Substitutions in a nanobody against a YtzH-like protein

The target is a YtzH-like protein from Sporolactobacillaceae, possibly a single domain of it, and the site is mostly helical.

Target sequence: MSLTANDRLNLIKDILRTHHLDGAASSSEYQQLYRTAQTLINDSNEQVTNANETLQAISDYSAKGMSLSGYDDHITENKDNLNSWLQTLNHNHPSKGWFAQRL

Starting nanobody: QVQLQESGGGLVQAGGSLRLSCAASGSIGSFDIMGWYRQAPGKQRELVAHSLRDGKAYYADSVKGRFTISRDNAKNTVYLQMNSLKPEDTAVYYCNAIKFINDFDDYDYWGQGTQVTVSS

The predicted pose of the binder on its target:
Amino acid sequence: MSLTANDRLNLIKDILRTHHLDGAASSSEYQQLYRTAQTLINDSNEQVTNANETLQAISDYSAKGMSLSGYDDHITENKDNLNSWLQTLNHNHPSKGWFAQRL
Amino acid sequence: QVQLQESGGGLVQAGGSLRLSCAASGSIGSFDIMGWYRQAPGKQRELVAHSLRDGKAYYADSVKGRFTISRDNAKNTVYLQMNSLKPEDTAVYYCNAIKFINDFDDYDYWGQGTQVTVSS
């Protein structure tokens, strides 16, 4: 199953919101976050997002998260980052016309 | 028909070193994540280290500073250099490789495991 770029951005935001609100994450959530961020970064389409730096930071966050076993402060240490990333993705998320950059 | 083949395990004295290798056979292209897990008797399997496609590496706290993961994407091979081994590193070490297929699915491959025994 393939998602559009907007679907991928929304999936990333949904996972980040869950981490921020719940203060907990599973390894499968980190892997999904990593996969989706990497797909957006590696799509060779520079117009997919104006937030490549933020997507790379989310990718690093998820990759680190996959390596952790319980009792870690990963989400807590990243609470401000989670908010900042969500703000950036919401601001740079294309409005109704961005879909035209589907390649 | 992808198979992962581990090698390099064995018996070593505390303080010693071992180098594990894991080669993937069967062409499926390069993997997105390659890594090592271990399972000691009576314990759950745990992540030791994983290496991403770009070469970034992440480690369990218990091995950080002592173990180094590396990968050769052209050979679909991942290595684990284990230095300063301790008896608590004794376990079966499993190679793992993941290839993303689409937005939700991946192929998730495991080796048969190689025994590492560290004697005091």

Numbering runs sequentially along each chain, not by an antibody scheme. The site comprises target loop residues M1, S2 and L3, and helical residues R8, L11, Q31, Q32, Y34, R35, Q38, S59, D60, A63, K64, M66 and S67. All structures and outcomes here come from computation, with nothing measured in an assay.

Each mutant is built on and compared with the reference, the best design so far, which begins as the starting nanobody. Substitutions are always in the binder.

F100D makes predicted binding much weaker. In the reference, this CDR3 phenylalanine lies against target Y34 and R35, while the mutant has no reliable pose. Aspartate could in principle pair with the arginine, but it gives up a broad nonpolar face that probably matters more.

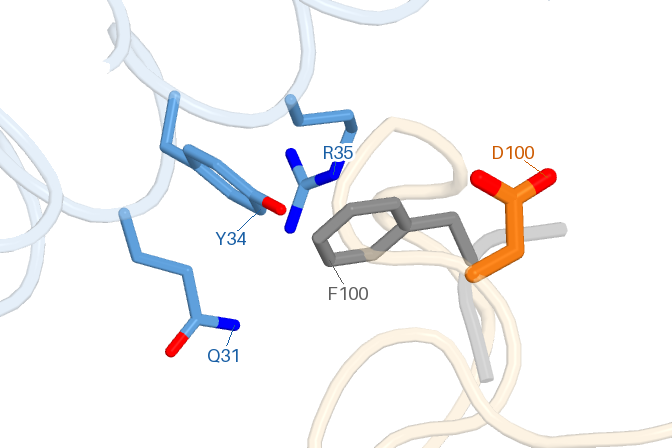
F100D overlaid on the reference pose beside target Q31, Y34 and R35, with the old side chain gray, the new one orange and target residues blue. Here and below, any dashes link polar atoms that lie close in one sampled model; the text goes by what most predictions agree on, which may be fewer bonds.

N102S leaves predicted affinity about level. The CDR3 asparagine rests on target M1, whereas serine only grazes target R35, and binder F104 gains contact with target L11. The asparagine's contact seems dispensable, but the reference stays.

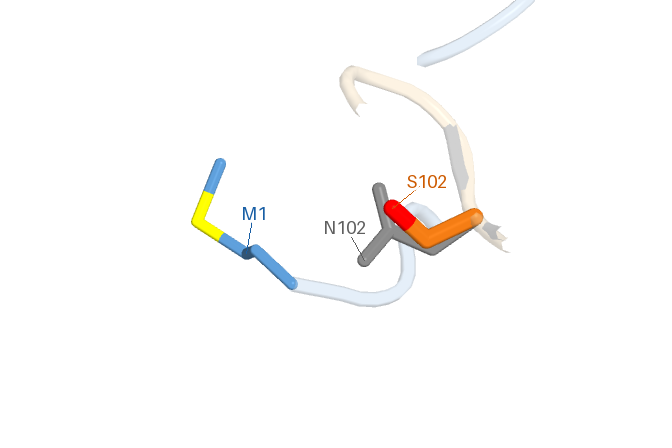
N102S near target M1.

With I98S, predicted affinity falls. This CDR3 isoleucine only brushes target Q31, and serine has no lasting contact. So small a change explains little, though isoleucine may help support the loop.

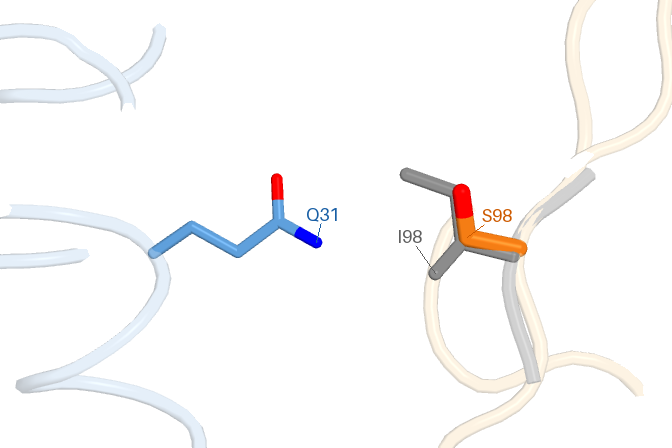
I98S near target Q31.

Y58L is far less likely to bind, by the model. The CDR2 tyrosine covers target A63 and K64, and with leucine the nanobody cannot be placed confidently. Hydrophobicity alone appears insufficient, perhaps because leucine lacks both the flat ring and the hydroxyl.

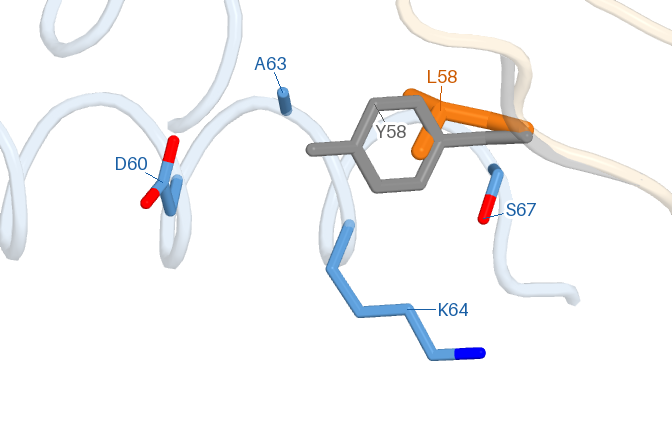
Y58L overlaid on the reference pose beside target D60, A63, K64 and S67.

Y58H+D103L+F104T sharply lowers predicted affinity. No dependable pose remains. Besides altering binder Y58, it removes the F104 ring from target M1, L3 and Q32, and replaces D103, which forms a salt bridge with target R8 and hydrogen bonds with target M1, L3, Q32 and R35. The loss cannot be assigned to any one substitution.

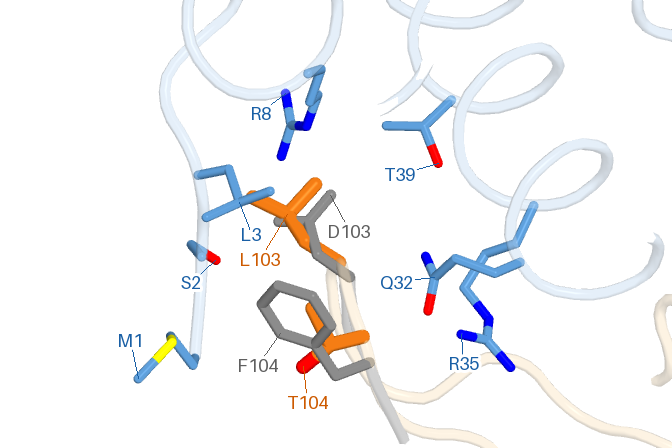
D103L and F104T overlaid on the reference pose, with target M1, L3, R8, Q32 and R35.

For F100W+N102W+D103W, predicted binding is much weaker, and the pose is uncertain. Tryptophans replace the CDR3 residues that meet target Y34 and R35, M1, and R8. Crowding and the missing salt bridge are both plausible causes, and this mutant does not separate them.

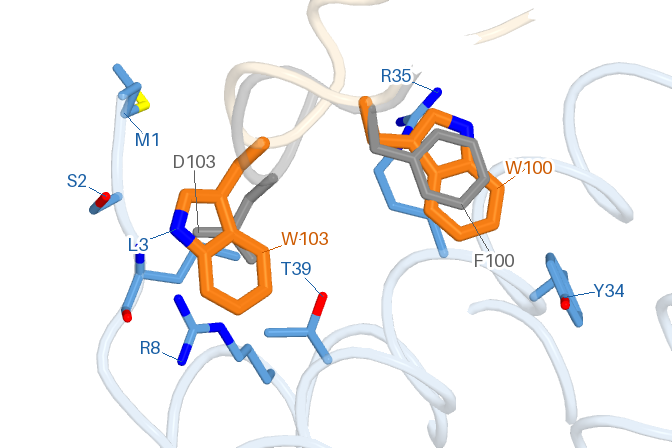
F100W and D103W overlaid on the reference pose, with target M1, R8, Y34 and R35.

I33V+K56I+Y58F brings a large fall in predicted affinity. The nanobody shifts on the target. CDR1 residue 33 leaves target Y34 and M66 for Q32, residue 56 trades its salt bridge with target D60 for contact with E29, and residue 58 moves from target A63 and K64 to D14, I15 and T18. Binder H50 also loses target M66. These new contacts seem a poor replacement for the original arrangement.

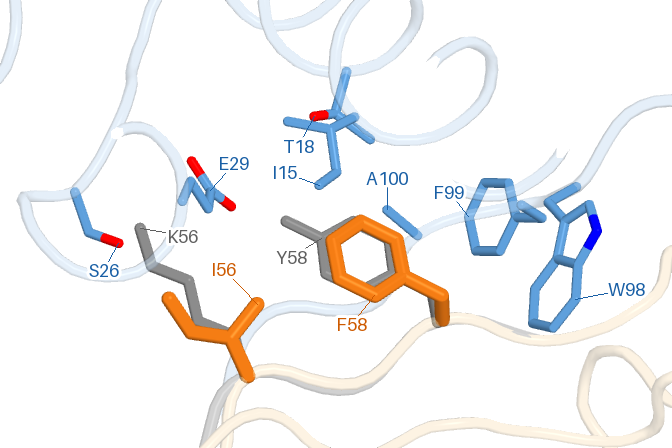
Y58F and K56I, with the reference laid onto the mutant's pose, near target I15, T18, S26 and E29.

L52P is less likely to bind, by the model. Leucine and proline both sit against target Y34, so the contacts do not explain the drop. Proline restricts the backbone and lacks an amide hydrogen, which may disturb CDR2.

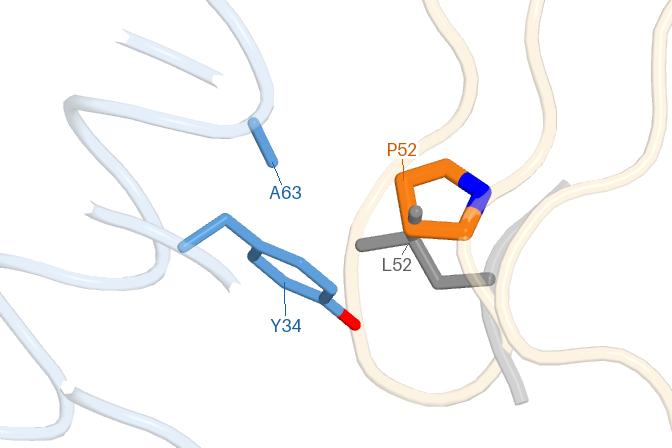
L52P beside target Y34 and A63.

Predicted affinity falls steeply with D103R. The aspartate pairs with target R8 and hydrogen bonds to the backbone of target L3, while the arginine mutant has no trustworthy pose. A long, positive side chain is probably unwelcome so close to target R8 and R35.

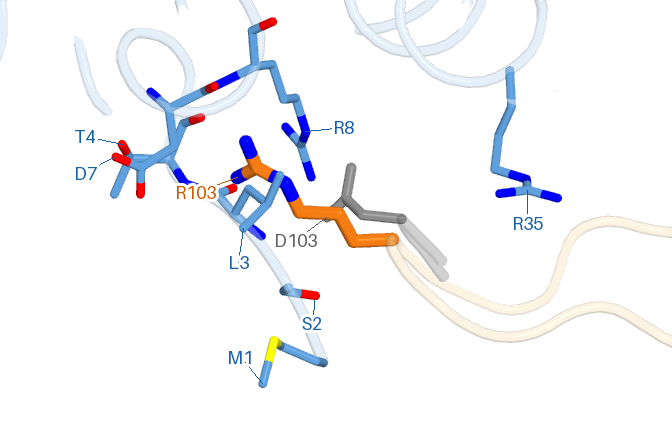
D103R overlaid on the reference pose, with target M1, L3, D7, R8 and R35.

F104I gives much weaker predicted binding. Phenylalanine nestles against target M1, L3 and Q32, but with isoleucine the model finds no convincing placement. Both are hydrophobic, so the ring's reach and shape are probably what count.

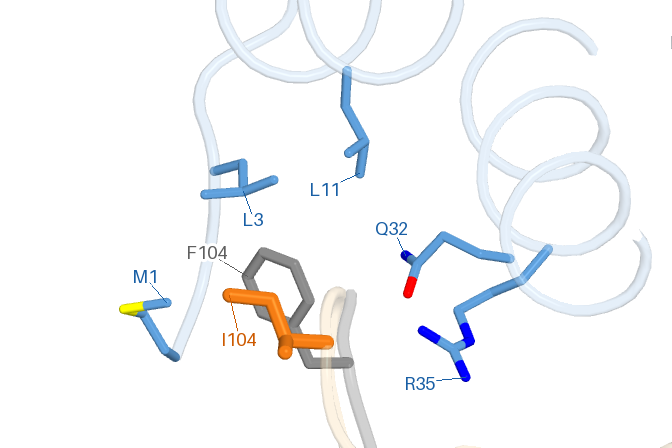
F104I among target M1, L3, L11, Q32 and R35.

With L52V, predicted affinity rises. Valine keeps leucine's contact with target Y34 and adds no partner, leaving the gain unexplained by contacts. It may suit the local backbone better. This mutant becomes the reference.

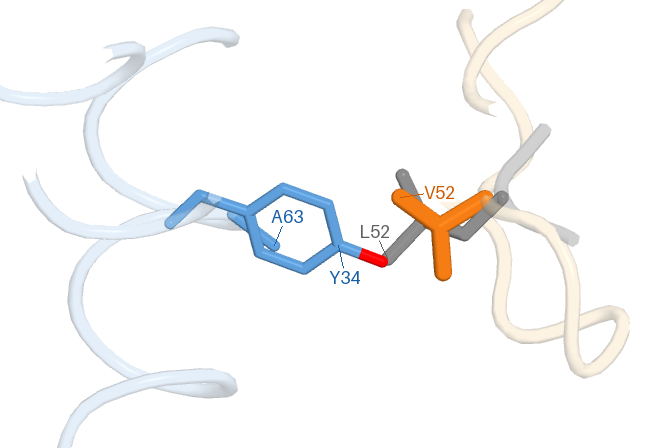
L52V beside target Y34 and A63.

F100L+D105E+D106F is much less likely to bind, by the model, and has no settled pose. In the reference, binder F100 lies on target Y34 and R35, D105 skims R35, and D106 forms a salt bridge with R35 and a hydrogen bond with target Q31. Removing both a ring and a negative charge beside that arginine may be the trouble, but their shares are unknown.

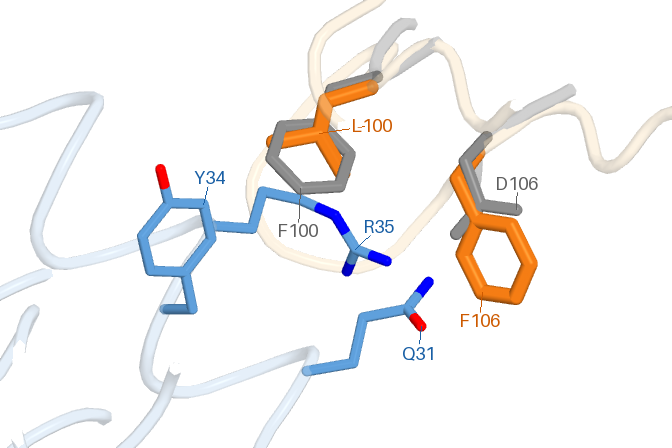
F100L and D106F overlaid on the reference pose beside target Q31, Y34 and R35.

F100H also weakens predicted binding greatly. The packing on target Y34 and R35 gives way to an uncertain pose. Histidine is aromatic, but smaller and more polar than phenylalanine, so a ring alone does not seem to be enough.

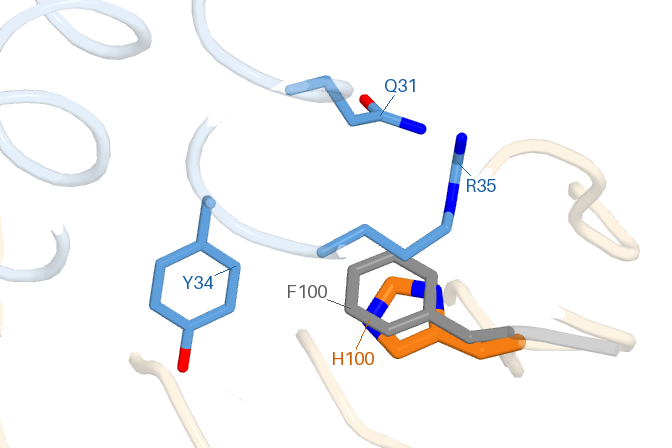
F100H overlaid on the reference pose beside target Q31, Y34 and R35.

K56N lowers predicted affinity. The CDR2 lysine forms a salt bridge with target D60, which the shorter, neutral asparagine scarcely reaches. Losing that charge pair is the likely cost.

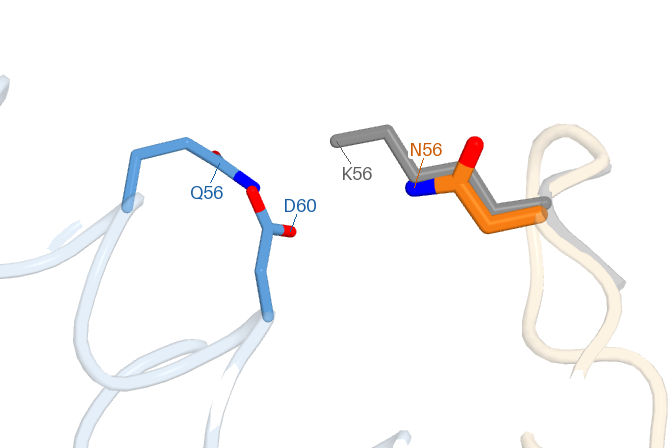
K56N near target Q56 and D60.

For V52F+D54N+D106E, predicted binding is stronger. Phenylalanine 52 keeps target Y34 and extends to A63 and M66. Binder D54 had no stable contact, whereas asparagine hydrogen bonds to target D60, plausibly helped by the removal of a like charge. Glutamate 106 preserves the bonds to target Q31 and R35.

Nearby, binder H50 swaps a hydrogen bond with the backbone of target A63 for one with target S67. Binder Y58 gains target S67, binder F100 gains target Q31, and binder K64 no longer sits close to the target's own K64. No substitution can be credited alone, and all three enter the reference.

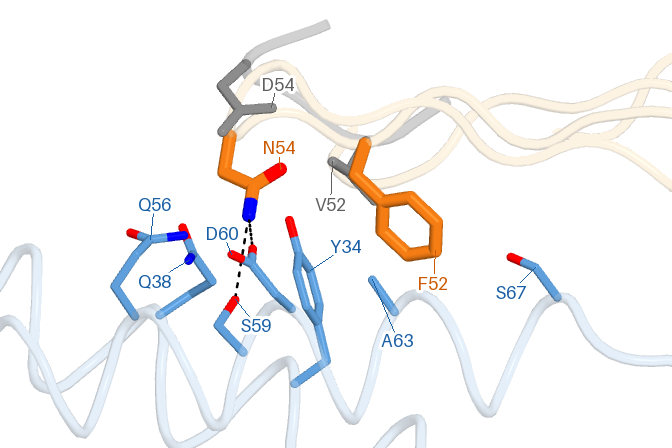
V52F and D54N beside target Y34, S59, D60, A63 and S67.

F100W makes predicted affinity drop sharply. Phenylalanine touches target Q31, Y34 and R35, while tryptophan keeps the latter two and exchanges Q31 for Q38. The larger ring may seat poorly. Together with the aspartate and histidine results, this suggests a spot closely matched to phenylalanine.

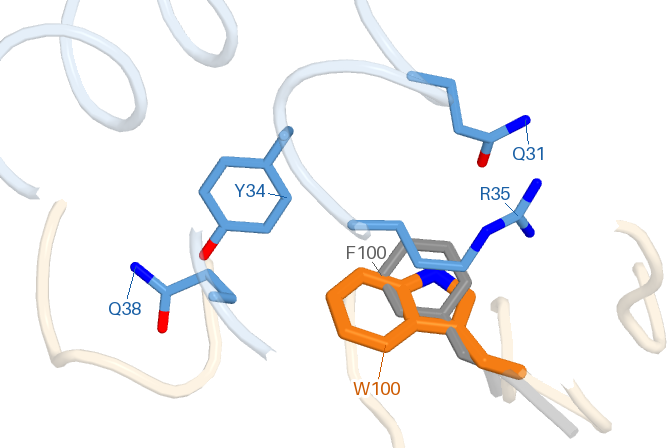
F100W among target Q31, Y34, R35 and Q38.

R53S is more likely to bind, by the model. Arginine makes only glancing contact with target Y34, whereas serine hydrogen bonds to it through both side chain and backbone. Binder N54 now also lies against that tyrosine and bonds to it through its backbone. The small residue probably lets CDR2 settle closer, and the mutant becomes the reference.

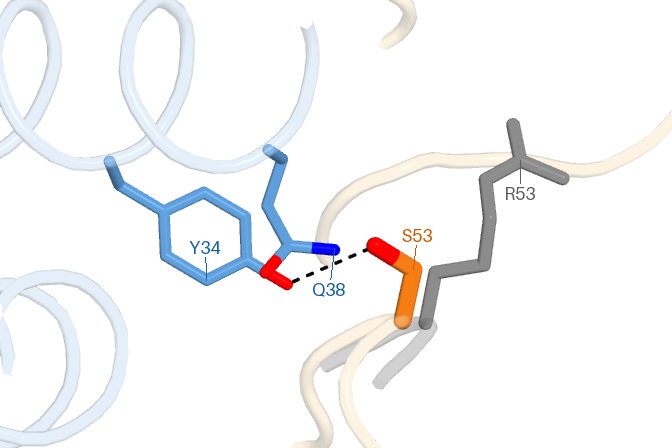
R53S beside target Y34 and Q38.

With N102D, predicted binding is essentially unchanged. Asparagine by now just brushes target R35, while aspartate rests on target M1 and hydrogen bonds to its backbone. Binder D103 gains contact with target M1 and S2, and binder F104 with M1. These additions at the chain's tip bring no clear benefit, so the reference keeps asparagine.

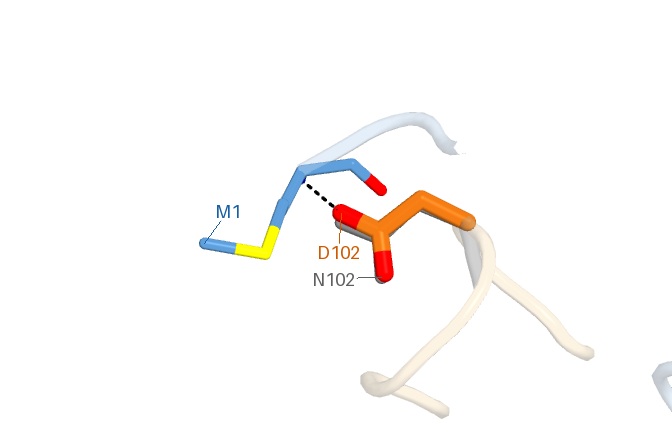
N102D near target M1.

The best design overall is the starting nanobody with L52F+R53S+D54N+D106E. Its predicted binding is much stronger than at the start, and its interface is modelled with confidence.

Final sequence: QVQLQESGGGLVQAGGSLRLSCAASGSIGSFDIMGWYRQAPGKQRELVAHSFSNGKAYYADSVKGRFTISRDNAKNTVYLQMNSLKPEDTAVYYCNAIKFINDFDEYDYWGQGTQVTVSS

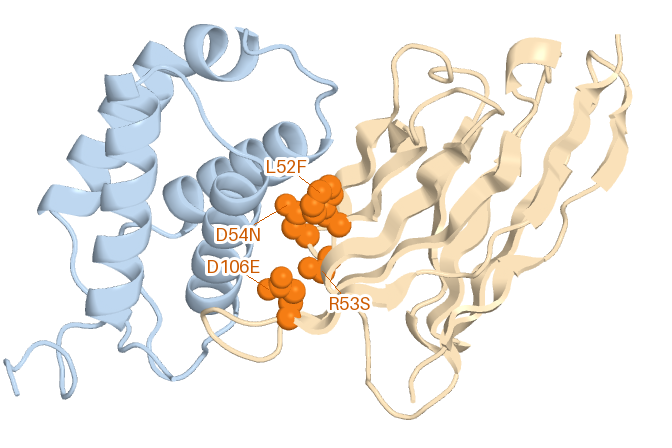
The final complex, with the target pale blue, the binder pale orange and side chains that differ from the start as orange spheres.

The predictions favor a CDR3 that combines closely fitting rings with acidic side chains. Binder F100 lies on target Q31, Y34 and R35, and F104 on target L3, L11 and Q32, with phenylalanine preferred over every alternative tried. Binder D103 pairs with target R8, and an acid at 106, glutamate in the final design, meets target R35 and Q31. Isoleucine is favored over serine at binder 98, while 102 tolerates serine or aspartate.

In CDR2, the predictions favor tyrosine at 58 over target A63, K64 and S67, lysine at 56 for target D60, and a small hydrogen-bonding serine at 53 for target Y34. Nonpolar valine or phenylalanine suits 52, and neutral asparagine at 54 reaches target Y34, S59 and D60, though F52 and N54 are supported only as part of a combination. Binder I33, L47 and H50 complete the contact with target M66 and S67.

The model argues against polar or bulkier residues at binder 100, branched aliphatic replacements for the rings at 58 and 104, arginine at 103, proline at 52, and giving up the charge at 56. Extra contact with target M1 offers little predicted gain.